Editing a nanobody against a bacterial helix-turn-helix regulator

A glutamate on one helix of the target, a bacterial helix-turn-helix transcriptional regulator, stood out from the hydrophobic side chains around it, and the starting nanobody was modelled with a loop wrapped around this acidic residue. All structures and binding changes here reflect a model's computed view of each variant's interface; none was measured.

Target sequence: MPATKSAYAQLEDVVGCKWSVSVLCAVAAGINRPGALERHIKGISTKVLSERLRKLTAFGLLAKHVFTELPPRTEYALTPNGLKLVSIIEQIKLLEGEIRSSETEMAALAARPQRQSTP

Starting nanobody sequence: QVQLVESGGSLVQPGGSLRLSCAASGRTFDDFVMGWFRQAPGKEREFVAAISLLGLITNYADSAKGRFTLSRDNTKNTVYLQMNSLKPDDTAVYYCAAARNPSLRLTPESADYWGQGTQVTVSS

In silico complex, binder last:
């Protein structure tokens, strides 16, 4: 296994990982603390969430901020690259919607009775 | 199920500003494209604007571009329509709509849920 993946290959891994996508999208929606993320992302474990936050931060898609309060709090934010990737993810979701609309239209057309359906 | 409640409709003078809100009840607000339609007396309901699931991408009707700004706050399950430089032609009942199909090309037929509407009147 290569020691370093290309940036494109790393982006493929992120987009193909439901937990990474879920974390990025939740942060984009304003949910930026680990506890709130865990509650928001149904089914994610604390271990998986911590690993995703670490990897996304290391790749430069998230920035970690530790605030000195009582008690201390940690927040995550999208970097400019993270915001750009989330915007791409949103466009993929919009494309999914267009594909579903096309499939529904094609299924409806195929189901129509035809008066002159002769070869 | 999702229930949508619009608010903020009012009487304003031409050139004025108004902010409409649409509060959604439901656990899955993040799953919806949200939008606004309007219907003036004697006219068909027309598309005004739509916003993507996370609020990063918007689509505006030509009549709204440059004057209206659509935003959403998924932590409050709320969509906002900021309307500036209002004209008498903007007078209508404004309806909030939600759709599960993530397309910004909303139509009255593609919307899954509707609010009851809020009246905007632009008159001198």
């Amino acid at each position: 296994m290569p020691a370093t993946k290309s940036a494109y290959a790393q982006l493929e891994d992120v987009v193909g990982c439901k937990w990474s996508v879920s974390v990025l999208c939740a942060v984009a929606a304003g949910i930026n603390r680990p506890g709130a993320l865990e509650r928001h992302i149904k089914g994610i474990s604390t271990k998986v969430l911590s690993e995703r936050l670490r990897k996304l931060t290391a790749f430069g898609l998230l920035a970690k901020h530790v605030f000195t309060e009582l008690p201390p709090r940690t927040e995550y934010a999208l970097t400019p690259n993270g915001l750009k990737l989330v915007s791409i993810i949103e466009q993929i979701k919009l494309l999914e919607g267009e594909i579903r609309s096309s499939e529904t239209e094609m299924a409806a057309l195929a189901a129509r009775p035809q008066r002159q359906s002769t070869p | 199920q999702v229930q949508l409640v619009e608010s903020g409709g009012s009487l304003v003078q031409p050139g004025g500003s108004l902010r409409l809100s649409c509060a959604a009840s439901g656990r899955t607000f993040d799953d919806f494209v949200m939008g606004w339609f309007r219907q003036a007396p004697g006219k068909e309901r027309e598309f005004v604007a739509a916003i993507s699931l996370l609020g990063l991408i918007t689509n505006y009707a030509d009549s709204a571009k440059g004057r209206f700004t659509l935003s959403r706050d998924n932590t409050k399950n709320t969509v906002y329509l900021q309307m500036n430089s209002l004209k008498p032609d903007d007078t209508a009942v404004y309806y909030c709509a939600a759709a599960r199909n993530p397309s910004l090309r909303l139509t009255p037929e593609s919307a899954d849920y509707w609010g009851q509407g809020t009246q905007v009147t632009v008159s001198s």

Residues are numbered sequentially along each chain, without an antibody numbering scheme. The glutamate was the target's Glu90. In the binder's second hypervariable loop, CDR2, it was hydrogen bonded by Ser52 and by the backbone of Leu53, Leu54 and Leu56. The binder's CDR3 lay farther along the same helix, between target Lys93 and Ser101, while Asp30 in CDR1 formed a hydrogen bond with target His40. Each round began from the best design so far.

Round 1. L53Q+L56N replaced two CDR2 leucines with polar amides. Both had bonded to target Glu90 through their backbone, and Leu56 had also rested against Leu83, Val86, Ser87 and Glu90. Following L53Q+L56N, predicted binding to the target was greatly reduced, and the edits were dropped. The variant could not be placed reliably on the target, so its contacts were unknown. Losing the hydrophobic cover of Leu56 was a plausible cause, but the effects of the two edits could not be separated.

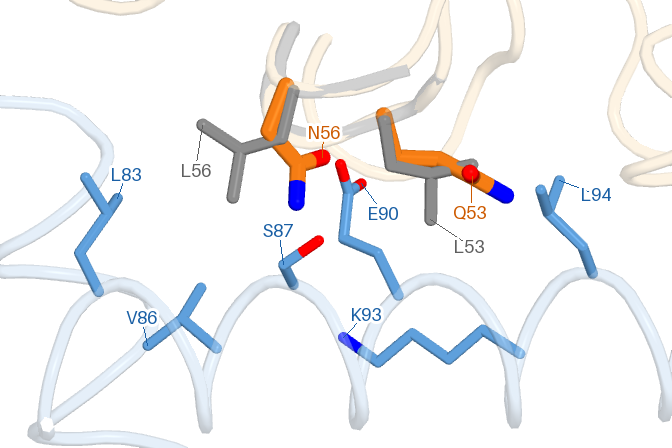
L53Q+L56N is laid onto the earlier pose near target Leu83, Val86, Ser87 and Glu90, with old side chains in gray, new ones in orange and target residues in blue. Throughout, dashed lines are the polar contacts of just the one model drawn; the text goes by what most predictions agree on, which may be fewer bonds.

Round 2. L54I+R105K made a conservative change in each of CDR2 and CDR3. Leu54 had packed against target Cys25 and Glu90, whereas Arg105 had only grazed target Glu98. The call for L54I+R105K was that predicted binding went up, and both edits were carried forward. Ile54 kept the old contacts and added target Ala28, while Lys105 settled against Glu98 in a salt bridge. The gain could have come from a closer hydrophobic fit, from the charge pairing, or from both.

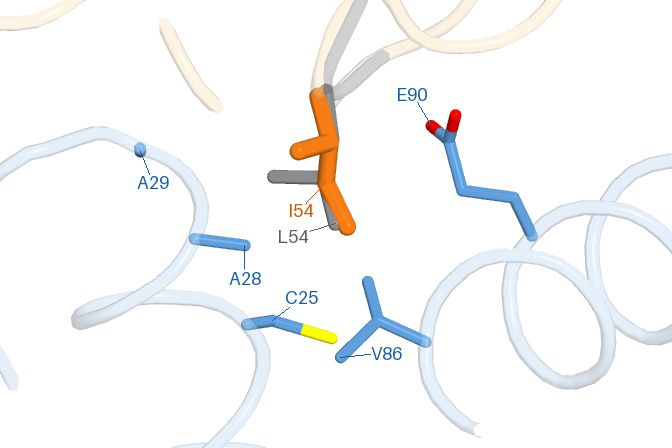
L54I is shown with target Cys25, Ala28, Ala29, Val86 and Glu90.

Round 3. L56E put a carboxylate where the binder's leucine had covered target Leu83, Val86 and Ser87 and made a backbone hydrogen bond to Glu90. Taken alone, the L56E variant was predicted to bind far less tightly than the best design so far, and Leu56 stayed. No dependable model of the complex emerged. A glutamate here would probably have to shed water against a largely hydrophobic patch while also being repelled by the target's Glu90.

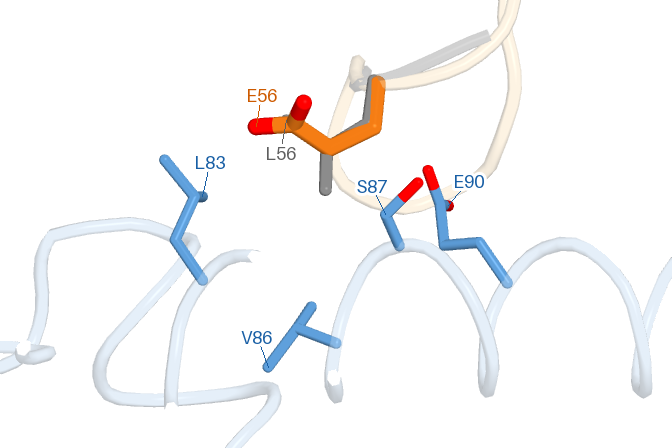
L56E is laid onto the earlier pose beside target Leu83, Val86, Ser87 and Glu90.

Round 4. S103A removed the hydroxyl from a CDR3 serine that had been hydrogen bonded to target Glu98. The binder with S103A roughly matched the best design so far in predicted binding, and the edit was not kept. Ala103 lost the hydrogen bond and lay against target Gly97. The bond may have been worth little, as is common where water can take a partner's place, or the new packing may have made up for it.

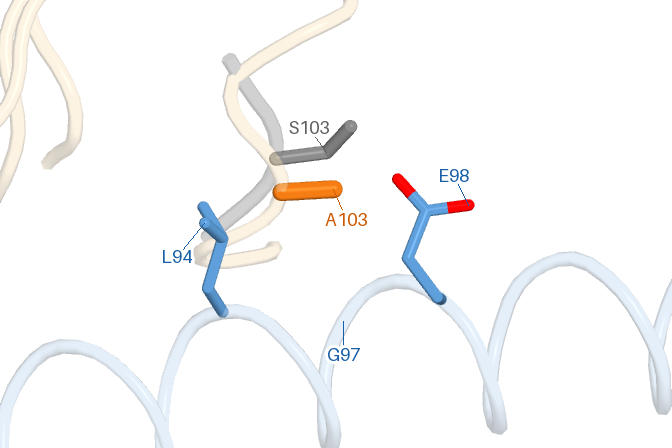
S103A is shown with target Leu94, Gly97 and Glu98.

Round 5. I54V shortened by one carbon the CDR2 side chain that had touched target Cys25, Ala28 and Glu90. Following I54V, modelled binding was enhanced, and this became the best design so far. Val54 retained those contacts and the backbone bond to Glu90, and it also reached target Val86. Next door, the backbone of binder Gly55 gained a hydrogen bond to Glu90. The smaller branched side chain probably let the loop sit more snugly around the glutamate.

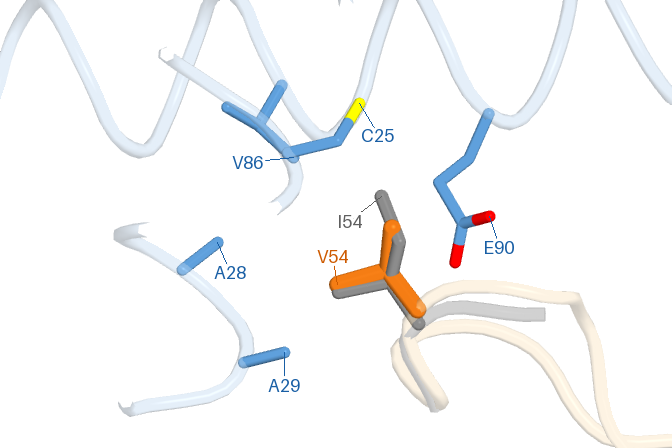
I54V appears among target Cys25, Ala28, Ala29, Val86 and Glu90.

Round 6. L104Y introduced an aromatic ring in CDR3, where the leucine had leaned on target Leu94. For L104Y, the computed verdict was that binding went sharply down, so Leu104 was retained. The variant had no trustworthy placement from which to read contacts. Tyrosine is longer, more rigid and polar at its tip, and it may not have fitted where two leucines had met.

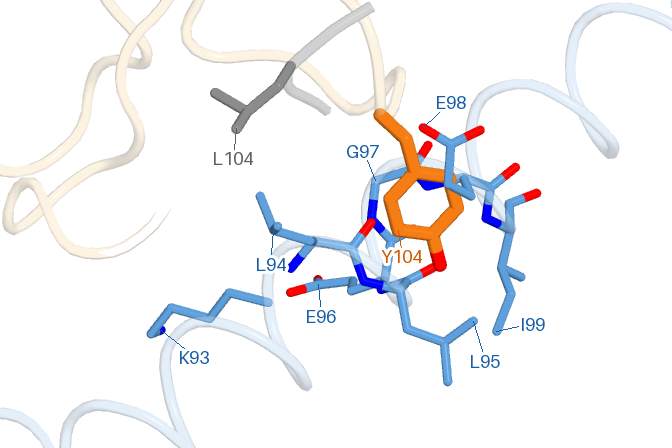
L104Y is laid onto the earlier pose along target residues Lys93 to Ile99.

Round 7. L53N changed a CDR2 leucine whose contact with the target had been a backbone hydrogen bond to Glu90. On its own, the L53N variant was expected to bind much less tightly than the best design so far, and it was set aside. The binder adopted a different pose, with Asn53 hydrogen bonded to target Ser87. Asparagine can make the same backbone bond as leucine, so the side chain of Leu53 may have been supporting the shape of the loop. That reading also fitted round 1, which included another amide at this position.

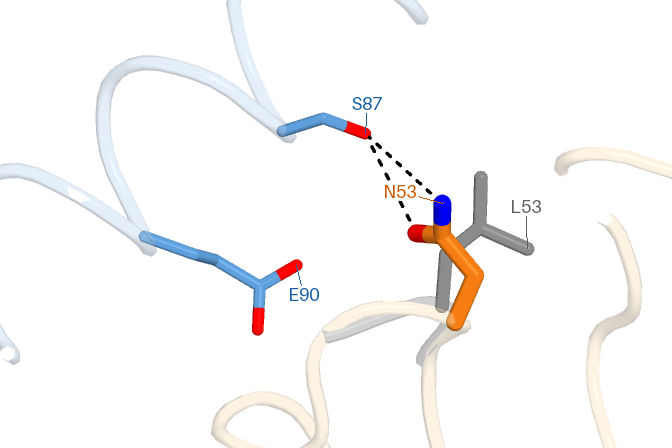
L53N is shown near target Ser87 and Glu90, with the old binder laid onto the new pose.

Round 8. I57V trimmed a CDR2 isoleucine that had spanned target Glu90, Gln91 and Leu94. The binder with I57V underperformed the best design so far in predicted binding, and Ile57 remained. Val57 touched only Leu94, which suggested that the extra carbon was needed to reach Glu90 and Gln91. The same substitution that had helped at position 54 thus had the opposite effect a few residues away.

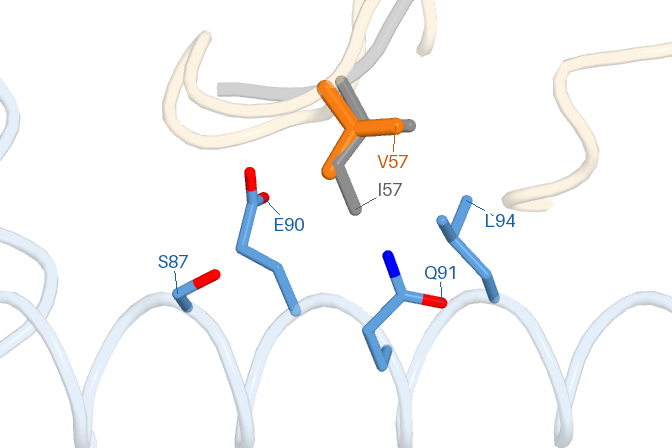
I57V is shown with target Ser87, Glu90, Gln91 and Leu94.

Round 9. V54R placed a long, positively charged side chain where valine had nestled among target Cys25, Ala28, Val86 and Glu90. Following V54R, computed binding was severely reduced, and Val54 was kept. No convincing bound arrangement was found. Although arginine could in principle pair with Glu90, this small, mostly nonpolar recess probably had no room for it, consistent with the earlier preference for valine over isoleucine.

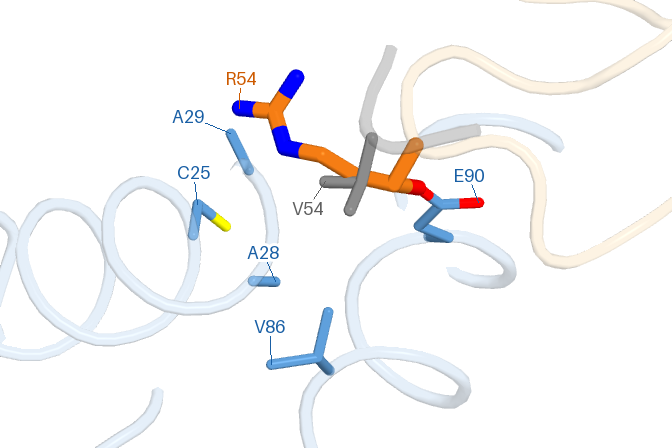
V54R is drawn with target Cys25, Ala28, Ala29, Val86 and Glu90.

Round 10. S52L exchanged a small polar CDR2 residue, hydrogen bonded to target Glu90, for a larger hydrophobic one. The call for S52L was that predicted binding went steeply down, and the edit was discarded. The binder's position on the target became uncertain. Leucine has no hydroxyl to offer the carboxylate, and its bulk may also have crowded the backbone groups gathered around Glu90.

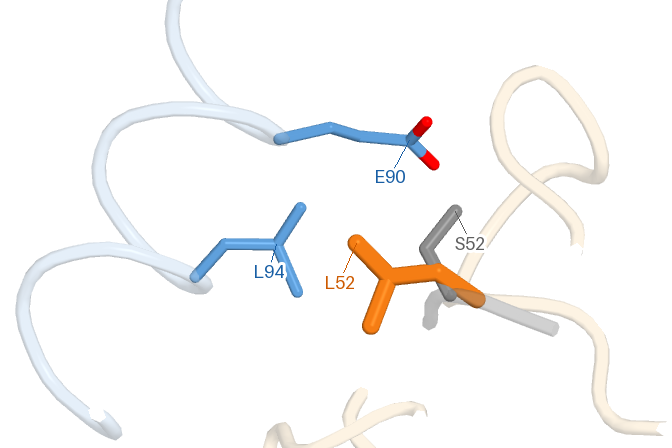
S52L is shown beside target Glu90 and Leu94.

Round 11. S103D brought a negative charge into CDR3, where the serine now lay against target Gly97 and was hydrogen bonded to Glu98. Taken alone, the S103D variant was predicted to bind more tightly than the best design so far, and it took that design's place. Asp103 packed against Gly97 and Glu98 and formed a hydrogen bond with target Ser101. These interactions apparently outweighed the nearby like charge of Glu98. Alanine, which had made little difference here, had no side chain group that could bond to Ser101.

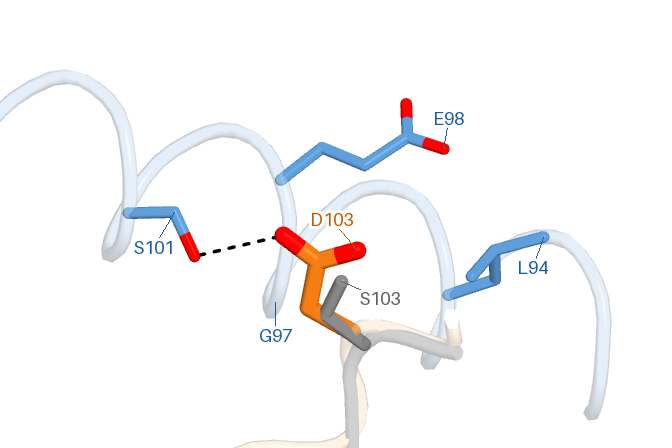
S103D appears with target Leu94, Gly97, Glu98 and Ser101.

Round 12. P102T replaced a CDR3 proline that had rested on target Lys93 and Gly97. The binder with P102T was modelled to outbind the best design so far, and the edit was carried forward. Thr102 made hydrogen bonds to the backbone of Lys93 and Gly97. Elsewhere, binder Leu56 gained packing against Glu90, while binder Asn101 lost a hydrogen bond to the backbone of Gly97. Unlike proline, threonine has both a hydroxyl and a backbone NH to donate, which probably suited the carbonyl groups along this part of the helix.

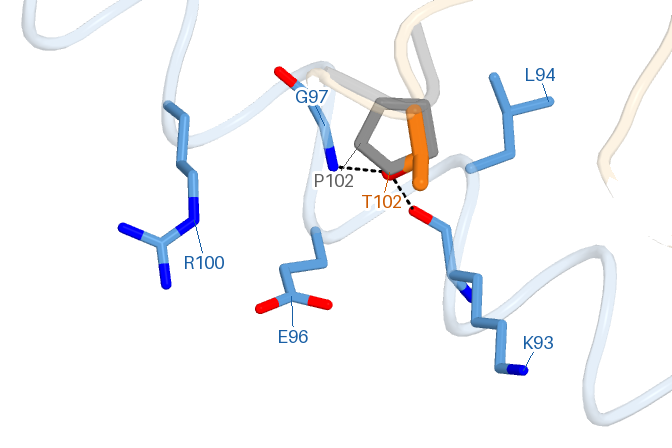
P102T is shown with target Lys93, Leu94, Glu96, Gly97 and Arg100.

Round 13. I57M substituted a longer, unbranched side chain for the isoleucine lying across target Glu90, Gln91 and Leu94. Following I57M, predicted binding was greatly reduced, so Ile57 stayed. Met57 touched the same residues, and the local contacts did not explain the result. In CDR3, however, Asn101 lost its hydrogen bond to target Ser101, and Thr102 lost its bonds to the backbone of Lys93 and Gly97. Methionine may have shifted the binder enough to loosen that loop.

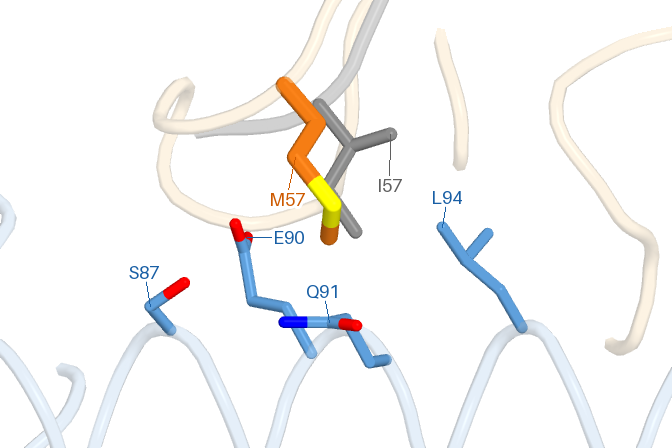
I57M is drawn with target Ser87, Glu90, Gln91 and Leu94.

Round 14. I57G+D103N removed one side chain and neutralized another. Ile57 had covered target Glu90, Gln91 and Leu94, while Asp103 had touched Gly97 and Glu98 and bonded to Ser101. For I57G+D103N, the computed verdict was that binding went far down, and neither edit was kept. The complex could not be modelled with confidence. Glycine was a reasonable suspect, since even shortening Ile57 to valine had hurt, but neither edit was tried alone and the effect of Asn103 remained unknown.

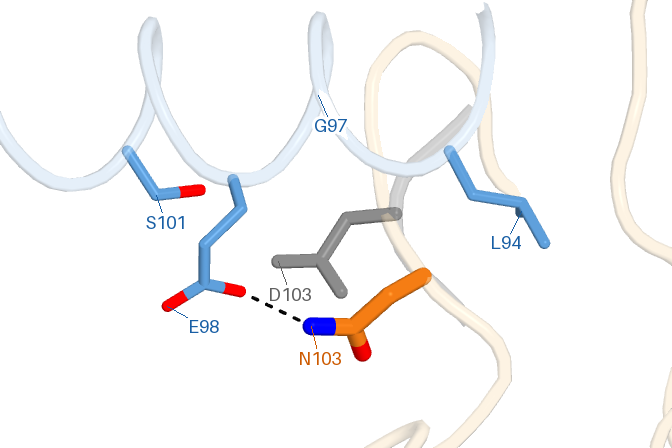
D103N is shown with target Leu94, Gly97, Glu98 and Ser101.

Round 15. L56E was tried again, now on a design carrying Val54, Thr102 and Asp103. Here Leu56 had contacted target Val86, Ser87 and Glu90, with its backbone still bonded to Glu90. The binder with L56E fell far short of the best design so far in predicted binding, and the leucine was retained. Once more there was no reliable placement. The gains elsewhere apparently could not offset a negative charge on a hydrophobic patch beside Glu90.

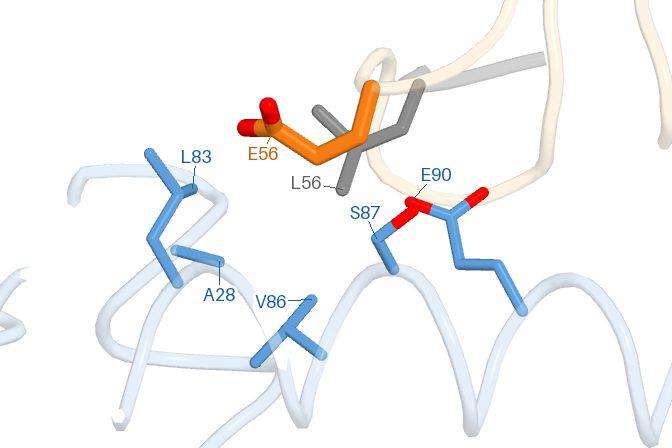
L56E appears with target Ala28, Leu83, Val86, Ser87 and Glu90.

The best design overall came from round 12 and carried L54V+P102T+S103D+R105K relative to the start. It was predicted to bind far better than the starting nanobody, and its interface was modelled with confidence.

Final nanobody sequence: QVQLVESGGSLVQPGGSLRLSCAASGRTFDDFVMGWFRQAPGKEREFVAAISLVGLITNYADSAKGRFTLSRDNTKNTVYLQMNSLKPDDTAVYYCAAARNTDLKLTPESADYWGQGTQVTVSS

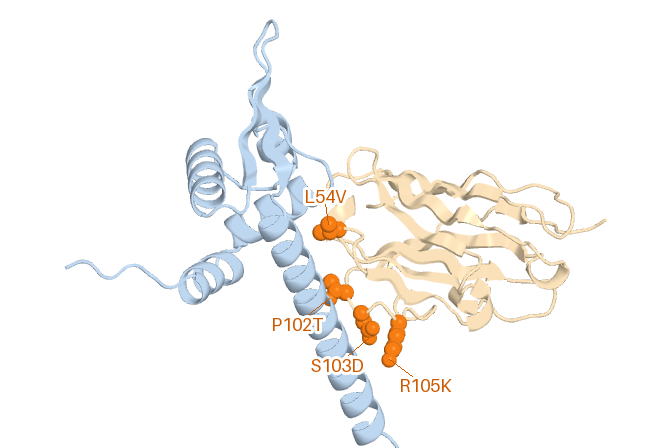
The whole final complex is shown with the target in pale blue, the binder in pale orange and the side chains that differ from the start as orange spheres.

Above all, the predictions favored a CDR2 that surrounded target Glu90 with hydrogen bonds, from Ser52 and the backbone of residues 54 to 56, and covered the neighboring surface with well-fitted hydrophobic side chains. That meant a compact valine at binder position 54, leucine at 56 and isoleucine at 57, where both a shorter and a longer replacement fared worse. Leucine was also preferred at 53, perhaps to hold the loop's shape.

In CDR3, the predictions favored leucine at 104 against target Leu94, along with small polar residues able to bond to the helix: threonine at 102 for the backbone of Lys93 and Gly97, and aspartate at 103 for Ser101. Binder Lys105 was never tested alone, and its salt bridge was not among the final contacts. Binder Asp30, Asn74, Thr75 and Asn101 touched the target but were never edited, so their needs remained open.

The changes to avoid, according to these predictions, were charged side chains at binder positions 54 and 56, a polar amide at 53, added bulk at 52 or 104, and a different shape at 57. Charge alone was a poor guide, since an acidic side chain was favored beside target Glu98, where it found a hydrogen bond partner, while neither glutamate at 56 nor arginine at 54 was tolerated beside Glu90.